The target is a lipoyl-binding domain-containing protein from Lentisphaerota.

Target sequence: MITKVALPKFDANMNEGTIGKWFVAEGDMVSMGGPLVEIITDKTVFEFESPKTGILRQITAPENSVIPPGYILALIGKPEDKLPDVEEHNRGLMESYMKEKSVSIKQEKPVKKQDSGIPGKSKVRATPSAKRLAAEHKLDLSEIQAMFDVEVVNEKTVEQYLEKKAAKPGDK

Starting binder: SREIRRLMRAFRRFARRAGAAYFSDREYDRLMERFIREYAGHLSPRDRRRLRNYMEAYHNYLQYMREMNQ

Modelled complex:
């Protein structure tokens, strides 16, 4: 029987979690209480543990995914178990999440031919939205991480950096 | 910091050995207080707050695990 592992709500105000590193791969045996995946939230980095012993049959939320609570992130069971289709469930949650997030994002810019020259290969932990925003503004994630002394650079961290830069406009 | 992450992992082991998955809120609060006193008394107020945020997330995770294993 397949166990659907869903992202739980870690607190009442949690609207999303970011998938960090998976510690296991599809096909691996996992034990109840053993490490599965790193979940990154605004408040903490949490090592999510397997709720069951079995085979990790499918990863449904790959690294760097931003998902809402309830999103199914993995399927665990026996090799012979029939895999359920969880795509519709996850899509529905994602649609609701994206609707709510689009209300919070009011910035529209014309799409120009962008210089996507991100200097260096960064090993900085950052959410996908933080990476996207930093790349758009040609910001160094390492510098942002160091300036704010954070373990994970999120979109708010990048926005704070931009606000600080705007308040001291010596660059143009 | 590395120390906070080590303490987070240590707390998971501590809670698992204590059977915290079935604790009341009050029992869990006492477990957190004991862990901080025994292992984390040297932390700054900010680092202690970070550890508490993690412990609360772990509490909600344990409740999720209990519901899944009904």
């Amino acid at each position: 029987m397949i166990t659907k592992v869903a992202l739980p709500k870690f607190d009442a105000n949690m609207n999303e979690g970011t998938i960090g590193k998976w510690f296991v791969a599809e096909g691996d045996m996992v034990s109840m209480g053993g490490p599965l995946v790193e979940i990154i939230t605004d408040k903490t980095v949490f090592e999510f543990e397997s709720p069951k012993t079995g085979i990790l049959r499918q990863i449904t939320a790959p690294e760097n995914s931003v998902i809402p609570p309830g999103y199914i992130l993995a399927l665990i069971g026996k090799p012979e178990d029939k895999l359920p289709d969880v795509e519709e469930h996850n899509r529905g949650l994602m649609e609701s999440y994206m609707k709510e997030k689009s209300v919070s994002i009011k910035q529209e810019k014309p799409v120009k031919k962008q210089d996507s020259g991100i200097p260096g290969k960064s090993k900085v932990r950052a959410t996908p939205s933080a990476k996207r925003l930093a790349a758009e503004h040609k910001l160094d994630l390492s510098e942002i991480q160091a300036m704010f002394d954070v373990e994970v650079v999120n979109e708010k961290t990048v926005e704070q950096y931009l606000e600080k830069k705007a308040a001291k406009p010596g660059d143009k | 910091s590395r120390e906070i992450r080590r303490l987070m992992r240590a707390f998971r082991r501590f809670a698992r050995r204590a059977g915290a998955a079935y604790f009341s809120d009050r029992e869990y609060d006492r477990l957190m207080e004991r862990f901080i006193r025994e292992y984390a008394g040297h932390l700054s107020p900010r680092d202690r707050r970070r550890l508490r945020n993690y412990m609360e997330a772990y509490h909600n995770y344990l409740q999720y695990m209990r519901e899944m294993n009904q």

All structures here are computer models, and every effect on binding is predicted from them rather than measured.

## Step 1: A57E

A57E is expected to reduce affinity. The binder's Ala57, on helix 3, rests against the target's Phe10 and Phe46, and with glutamate there the complex cannot be modelled reliably. A larger, charged side chain probably fits poorly against these aromatic rings. The starting design remains the incumbent.

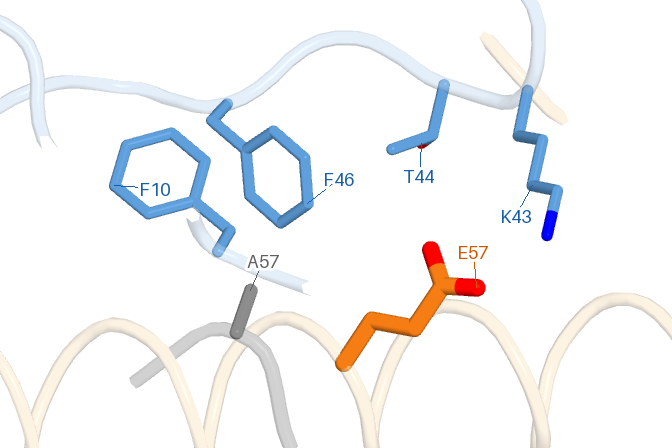
A57E beside the target's Phe10 and Phe46, with the old side chain in gray, the new one in orange and target residues in blue. Here and below, any dashes link polar atoms that lie close in one sampled model; a bond that most other predictions lack is treated as absent in the text.

## Step 2: Y22G/M68I

Y22G/M68I comes out ahead in the prediction and becomes the incumbent. Binder position 22 lies in a loop and makes no lasting target contact either way. On helix 3, Met68 lies against the target's Pro51, while the branched Ile68 also reaches Thr3. That wider nonpolar contact is a plausible cause, though neither mutation is tested alone.

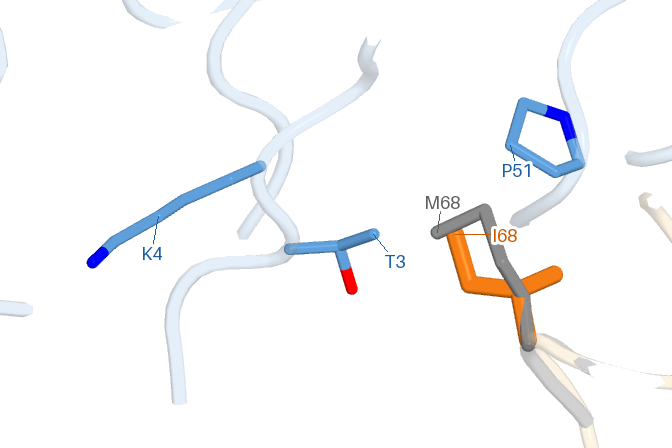
M68I with the target's Thr3, Lys4 and Pro51.

## Step 3: N53Q/N69G

With N53Q/N69G, computed binding goes down sharply. On helix 3 of the incumbent, Asn53 hydrogen-bonds to the backbone of the target's Lys43, and Asn69 to Lys52 and the Pro51 backbone. The variant has no dependable placement. Glutamine may overreach and glycine has no side chain to bond with, but their effects cannot be separated.

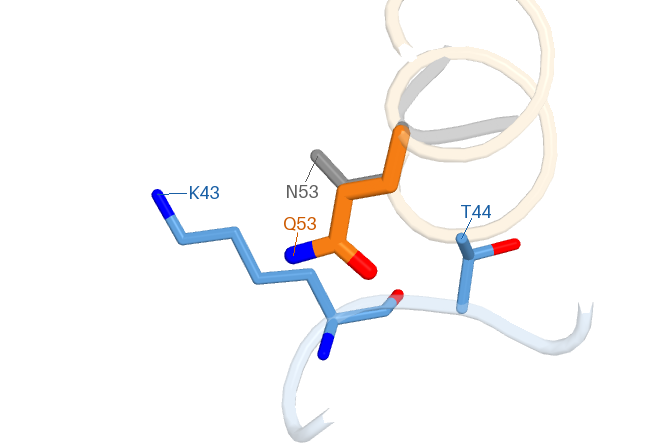
N53Q overlaid on the incumbent's pose, near the target's Lys43 and Thr44.

## Step 4: A57G

The predicted effect of A57G is strongly negative, and the binder's position becomes uncertain. Glycine removes the methyl group that meets the target's Phe10 and Phe46, and it also tends to destabilize helices. Either could explain so large a cost for so small a change.

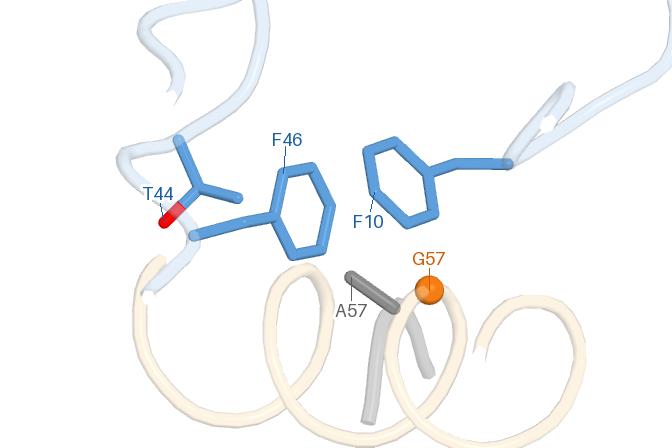
A57G next to the target's Phe10, Thr44 and Phe46.

## Step 5: E56F/A57M

E56F/A57M is predicted to bind far more weakly, with no trustworthy model of the complex. The binder's Glu56 only grazes the target's Phe10, while Ala57 sits against both Phe10 and Phe46. The replacements are hydrophobic but bulky, so crowding is a reasonable guess, and either could be responsible.

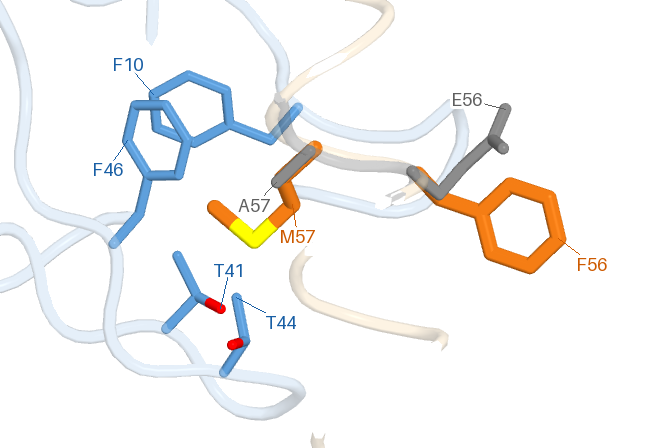
E56F/A57M overlaid on the incumbent's pose, by the target's Phe10 and Phe46.

## Step 6: N53Y

N53Y comes out behind in the prediction. The binder's Tyr53 gives up asparagine's bond to the target's Lys43 backbone, bonds to Asp11 instead, and lies against Lys43 and Thr44. The whole binder shifts: its Arg16 gains contact with Gly33 and its Tyr54 with Thr44, but its Asn60 loses packing against Phe10, and its Tyr61 against Phe46 and Glu49. Accommodating the ring seems to cost more at the center than it gains at the edge.

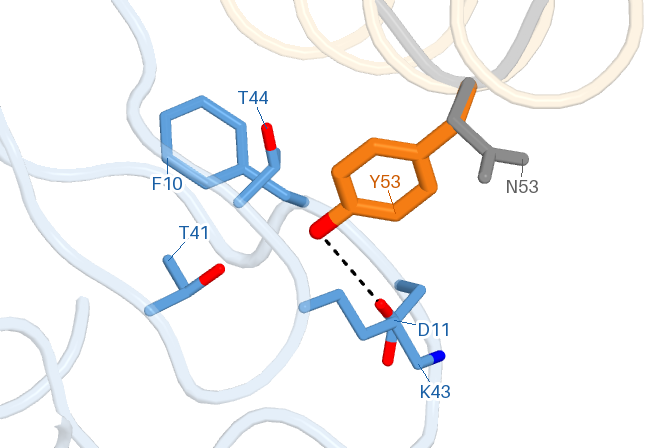
N53Y near the target's Asp11, Lys43 and Thr44, with the old binder overlaid on the new pose.

## Step 7: R5V/Y61G

Computed binding goes down with R5V/Y61G, and no reliable pose emerges. The binder's Arg5, on helix 1, only brushes the target's Glu38 and Val45. Its Tyr61, on helix 3, covers Phe46, Phe48 and Glu49 and bonds to the Glu49 backbone. Removing that side chain looks the costlier change, although it is not isolated.

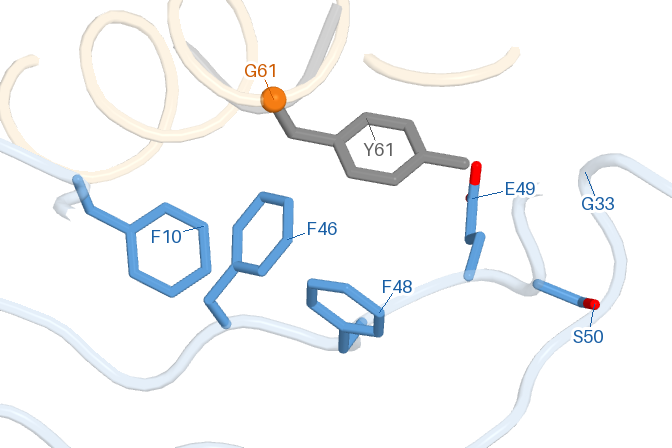
Y61G overlaid on the incumbent's pose, facing the target's Phe46, Phe48 and Glu49.

## Step 8: N53A

N53A leaves predicted affinity about the same, so the incumbent stays. The binder's Ala53 still touches the target's Lys43 but cannot make asparagine's hydrogen bond to its backbone. That bond apparently adds little, which suggests that tyrosine's problem here is its bulk.

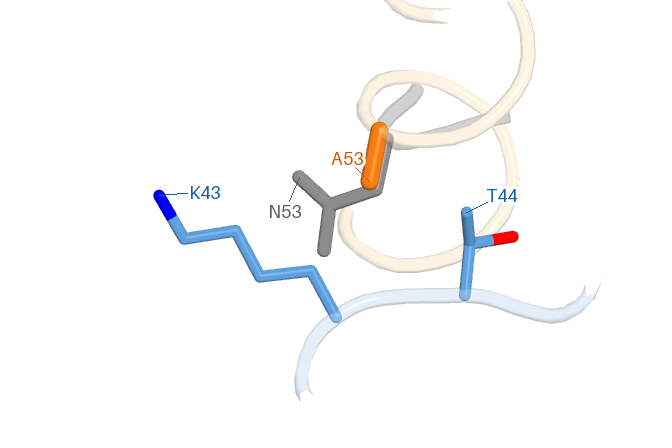
N53A beside the target's Lys43 and Thr44.

## Step 9: Y64F/M65W

Y64F/M65W is expected to reduce affinity greatly, and the variant cannot be placed with confidence. On helix 3, Tyr64 bonds to the backbone of the target's Ala6 and nestles against Pro8, Phe48 and Pro51, while Met65 touches Met32 and Pro51. Phenylalanine lacks the bonding hydroxyl, and tryptophan may be too wide to replace a flexible methionine. Either could account for the loss.

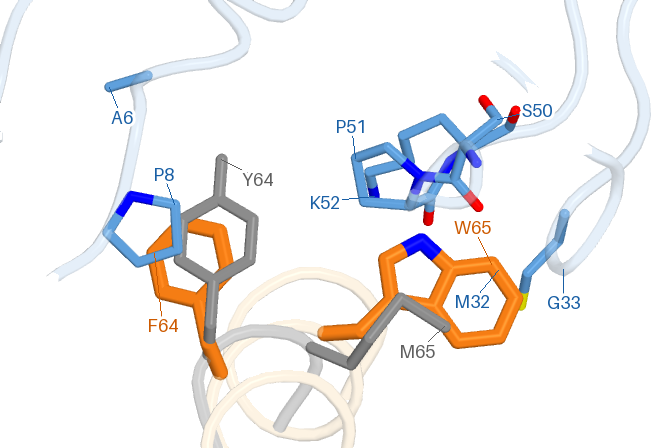
Y64F/M65W overlaid on the incumbent's pose, among the target's Ala6, Pro8, Met32 and Pro51.

## Step 10: R12F/Y61R

R12F/Y61R comes out far behind in the prediction, without a dependable pose. The binder's Arg12, on helix 1, forms salt bridges with the target's Glu47 and Glu49, which phenylalanine cannot do. Arginine at binder position 61 also puts a charge where tyrosine meets Phe46 and Phe48. Both changes may hurt.

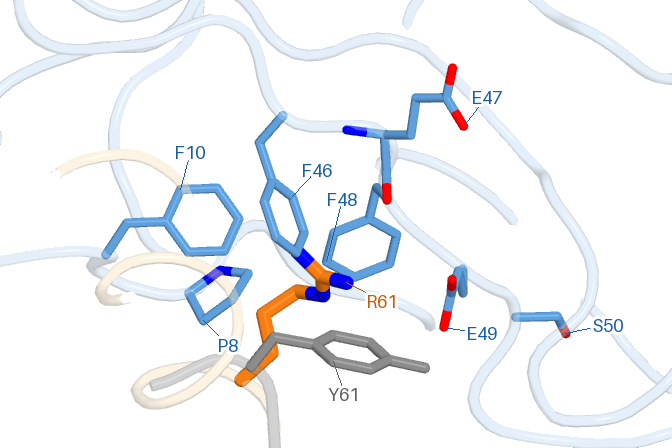
Y61R overlaid on the incumbent's pose, near the target's Phe46, Phe48 and Glu49.

## Step 11: N53R/Y54N

For N53R/Y54N, the predicted effect is strongly negative, and the docking is uncertain. A long, positive arginine replaces the binder's Asn53 beside the target's Lys43, where crowding or repulsion is possible. Asparagine replaces the Tyr54 ring that leans on the target's Phe46. This step cannot tell which matters more.

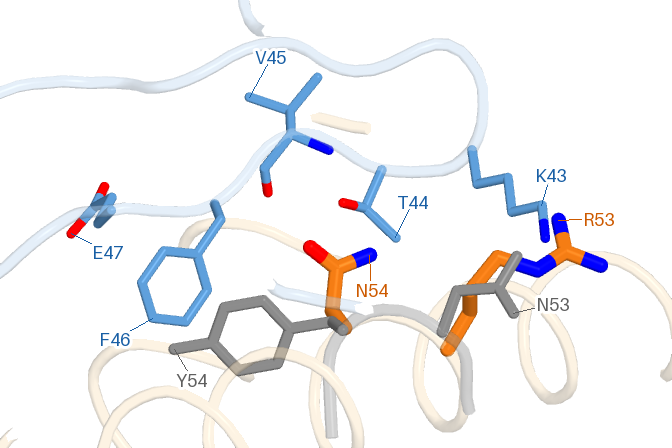
N53R/Y54N with the target's Lys43, Thr44, Val45 and Phe46.

## Step 12: Y61Q

Y61Q is predicted to bind more tightly and becomes the incumbent. The binder's Gln61 keeps tyrosine's contacts with the target's Phe46, Phe48 and Glu49, including the backbone hydrogen bond, and adds a bond to the Glu49 side chain. A ring is evidently not required. Glutamine seems long enough to meet the phenylalanines, with a neutral amide suited to the polar groups beside them.

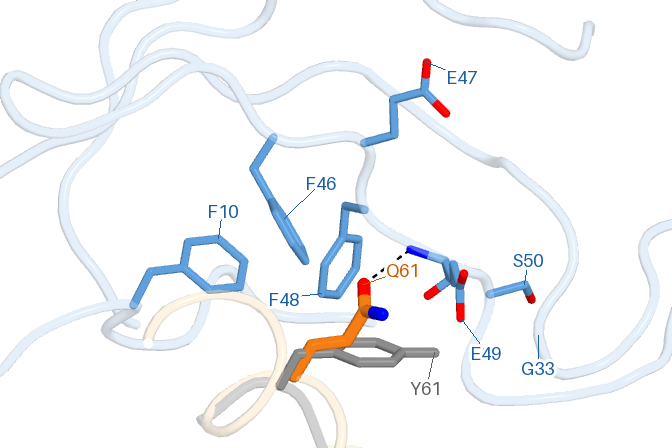
Y61Q against the target's Phe46, Phe48 and Glu49.

## Step 13: R12N/R16L

R12N/R16L sends computed binding steeply down and leaves the pose unresolved. In the incumbent, both helix 1 arginines form salt bridges with the target's Glu49, while Arg12 bonds to the Glu47 backbone and Arg16 to the Gly33 backbone. The shorter, neutral replacements probably leave this acidic patch without a partner.

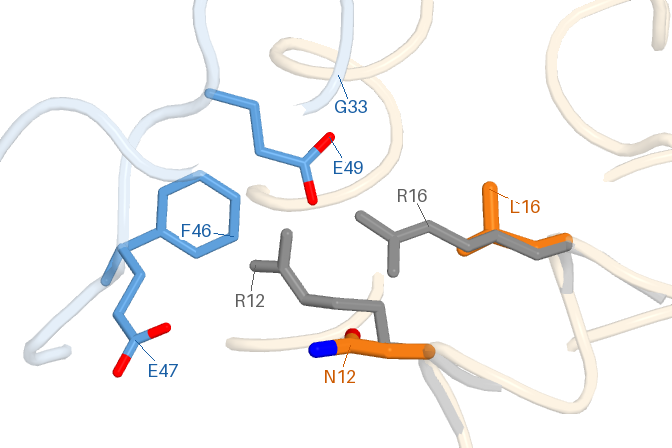
R12N/R16L overlaid on the incumbent's pose, opposite the target's Gly33, Glu47 and Glu49.

## Step 14: R50E/Y54N

R50E/Y54N is expected to enhance affinity, and both mutations join the incumbent. On helix 3, Arg50 has no consistent target contact, and Glu50 only skims the target's Thr44. Asn54 trades tyrosine's contact with Phe46 for hydrogen bonds to Thr44 and the Val45 backbone. The binder's Arg12 now meets Phe46 and its Asn53 meets Thr44, though its Arg16 loses the Gly33 bond.

The new hydrogen bonds may drive the gain, but the pair is not separated. Y54N also appears in step 11, so the loss there may reflect Arg53 or the different background.

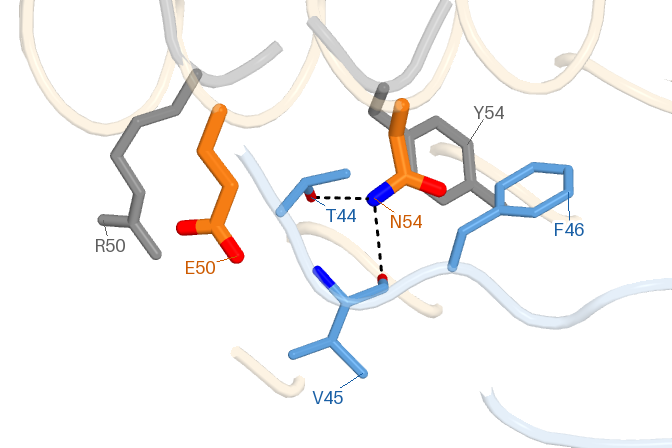
R50E/Y54N alongside the target's Thr44, Val45 and Phe46.

## Step 15: A57G

On this incumbent, A57G is predicted to bind much more weakly. The binder's Gly57 hardly reaches the target's Phe10 and Phe46. Its Arg12 gains a salt bridge to Glu47 but loses the bond to that residue's backbone and its packing against Phe46 and Glu49. The missing methyl appears to unsettle neighboring contacts too.

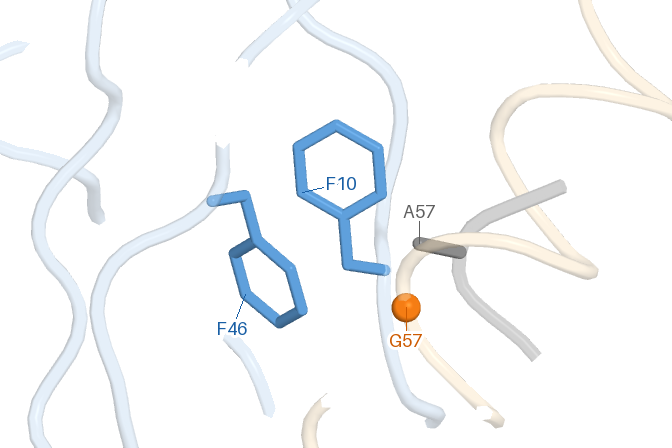
A57G facing the target's Phe10 and Phe46.

## Step 16: N53Y/A57G

N53Y/A57G falls well behind in the prediction. The binder's Tyr53 swaps the bond to the target's Lys43 backbone for one to Asp11, while Gly57 makes only faint contact with Phe10 and Phe46. Its Asn54 loses the Val45 bond, and its Arg12 rearranges much as in step 15. Each mutation is unfavorable alone, and pairing them brings no rescue.

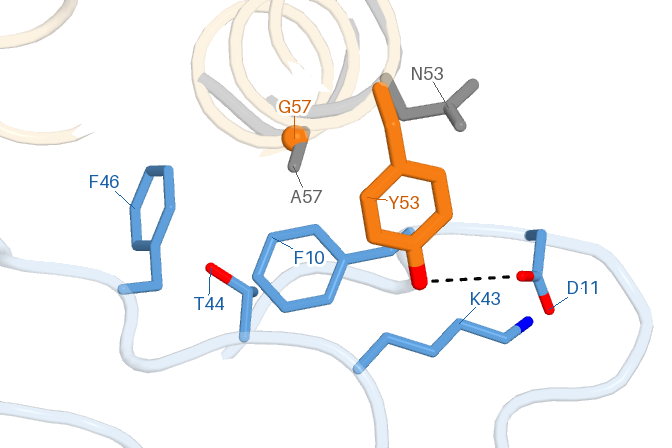
N53Y/A57G near the target's Phe10, Asp11, Lys43 and Phe46, with the old binder overlaid on the new pose.

## Step 17: R34E/A57G

Computed binding drops heavily with R34E/A57G. Binder position 34, on helix 2, makes no sustained target contact with either charge. Gly57 again scarcely meets the target's Phe10 and Phe46, and the binder's Arg12 changes as in step 15, so the glycine is probably enough to explain the result.

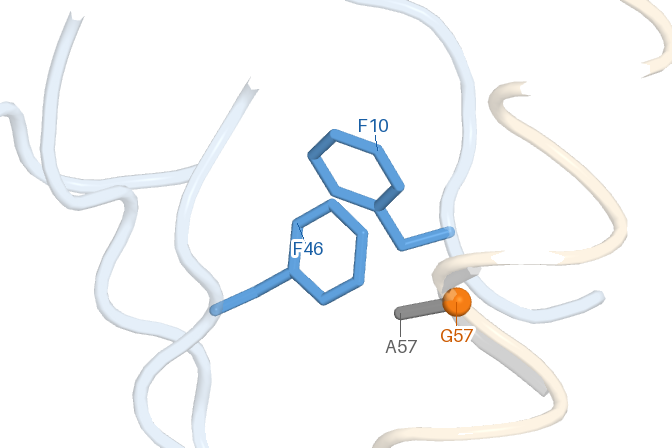
A57G with the target's Phe10 and Phe46.

## Step 18: A57G/Y58I

A57G/Y58I has a large negative predicted effect and yields no reliable complex. The binder's Ala57 and Tyr58 both touch the target's Phe46, so these mutations likely strip cover from the same ring. Since A57G is so costly alone, isoleucine's share is unknown.

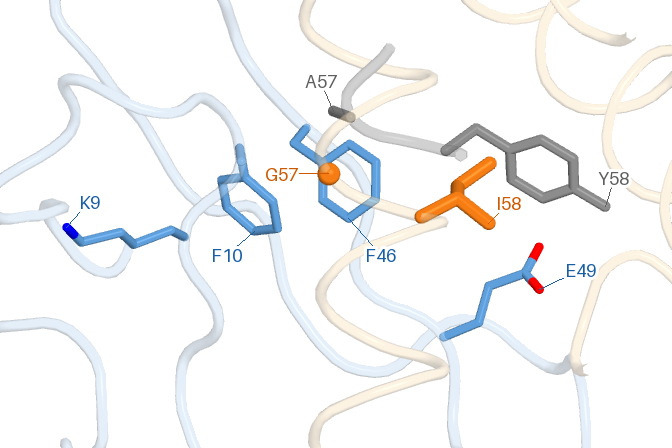
A57G/Y58I near the target's Phe10 and Phe46.

## What this target wants from a binder

The best design is the incumbent from step 14, carrying Y22G/R50E/Y54N/Y61Q/M68I. It is predicted to bind far more tightly than the starting design, with a confidently modelled interface.

Final binder: SREIRRLMRAFRRFARRAGAAGFSDREYDRLMERFIREYAGHLSPRDRRELRNNMEAYHNQLQYMREINQ

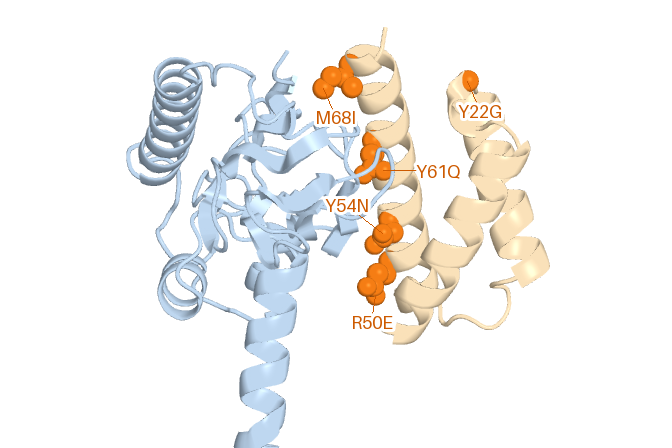
The whole final complex, with the target in pale blue, the binder in pale orange and side chains that differ from the start as orange spheres.

The predictions favor a binder that lays helix 3 across the target's Phe10, Phe46 and Phe48. The clearest preference is for alanine at binder position 57, seemingly small enough to fit while still touching Phe10 and Phe46. Beside it, Tyr58 covers Phe46 and Asn60 bonds to the Phe10 backbone. At position 61, glutamine is favored over tyrosine, combining nonpolar contact with hydrogen bonds to the target's Glu49.

At one end of that helix, the predictions favor a compact residue at position 53, either asparagine or alanine, and Asn54 together with Glu50 near the target's Thr44. At the other, the best design gathers Tyr64, Met65 and Ile68 around the target's Pro51, with hydrogen bonds from Tyr64 and Asn69. Helix 1 supplies positive charge: Arg5 pairs with the target's Glu38 and Glu47, and Arg12 with Glu49. These end and flank positions are mostly tested in pairs, so their individual roles are less certain.

The predictions argue against glycine or glutamate at binder position 57 and tyrosine at 53. More tentatively, they disfavor added bulk at 56, 57 and 65, glycine or arginine at 61, and loss of the arginines facing the target's glutamates.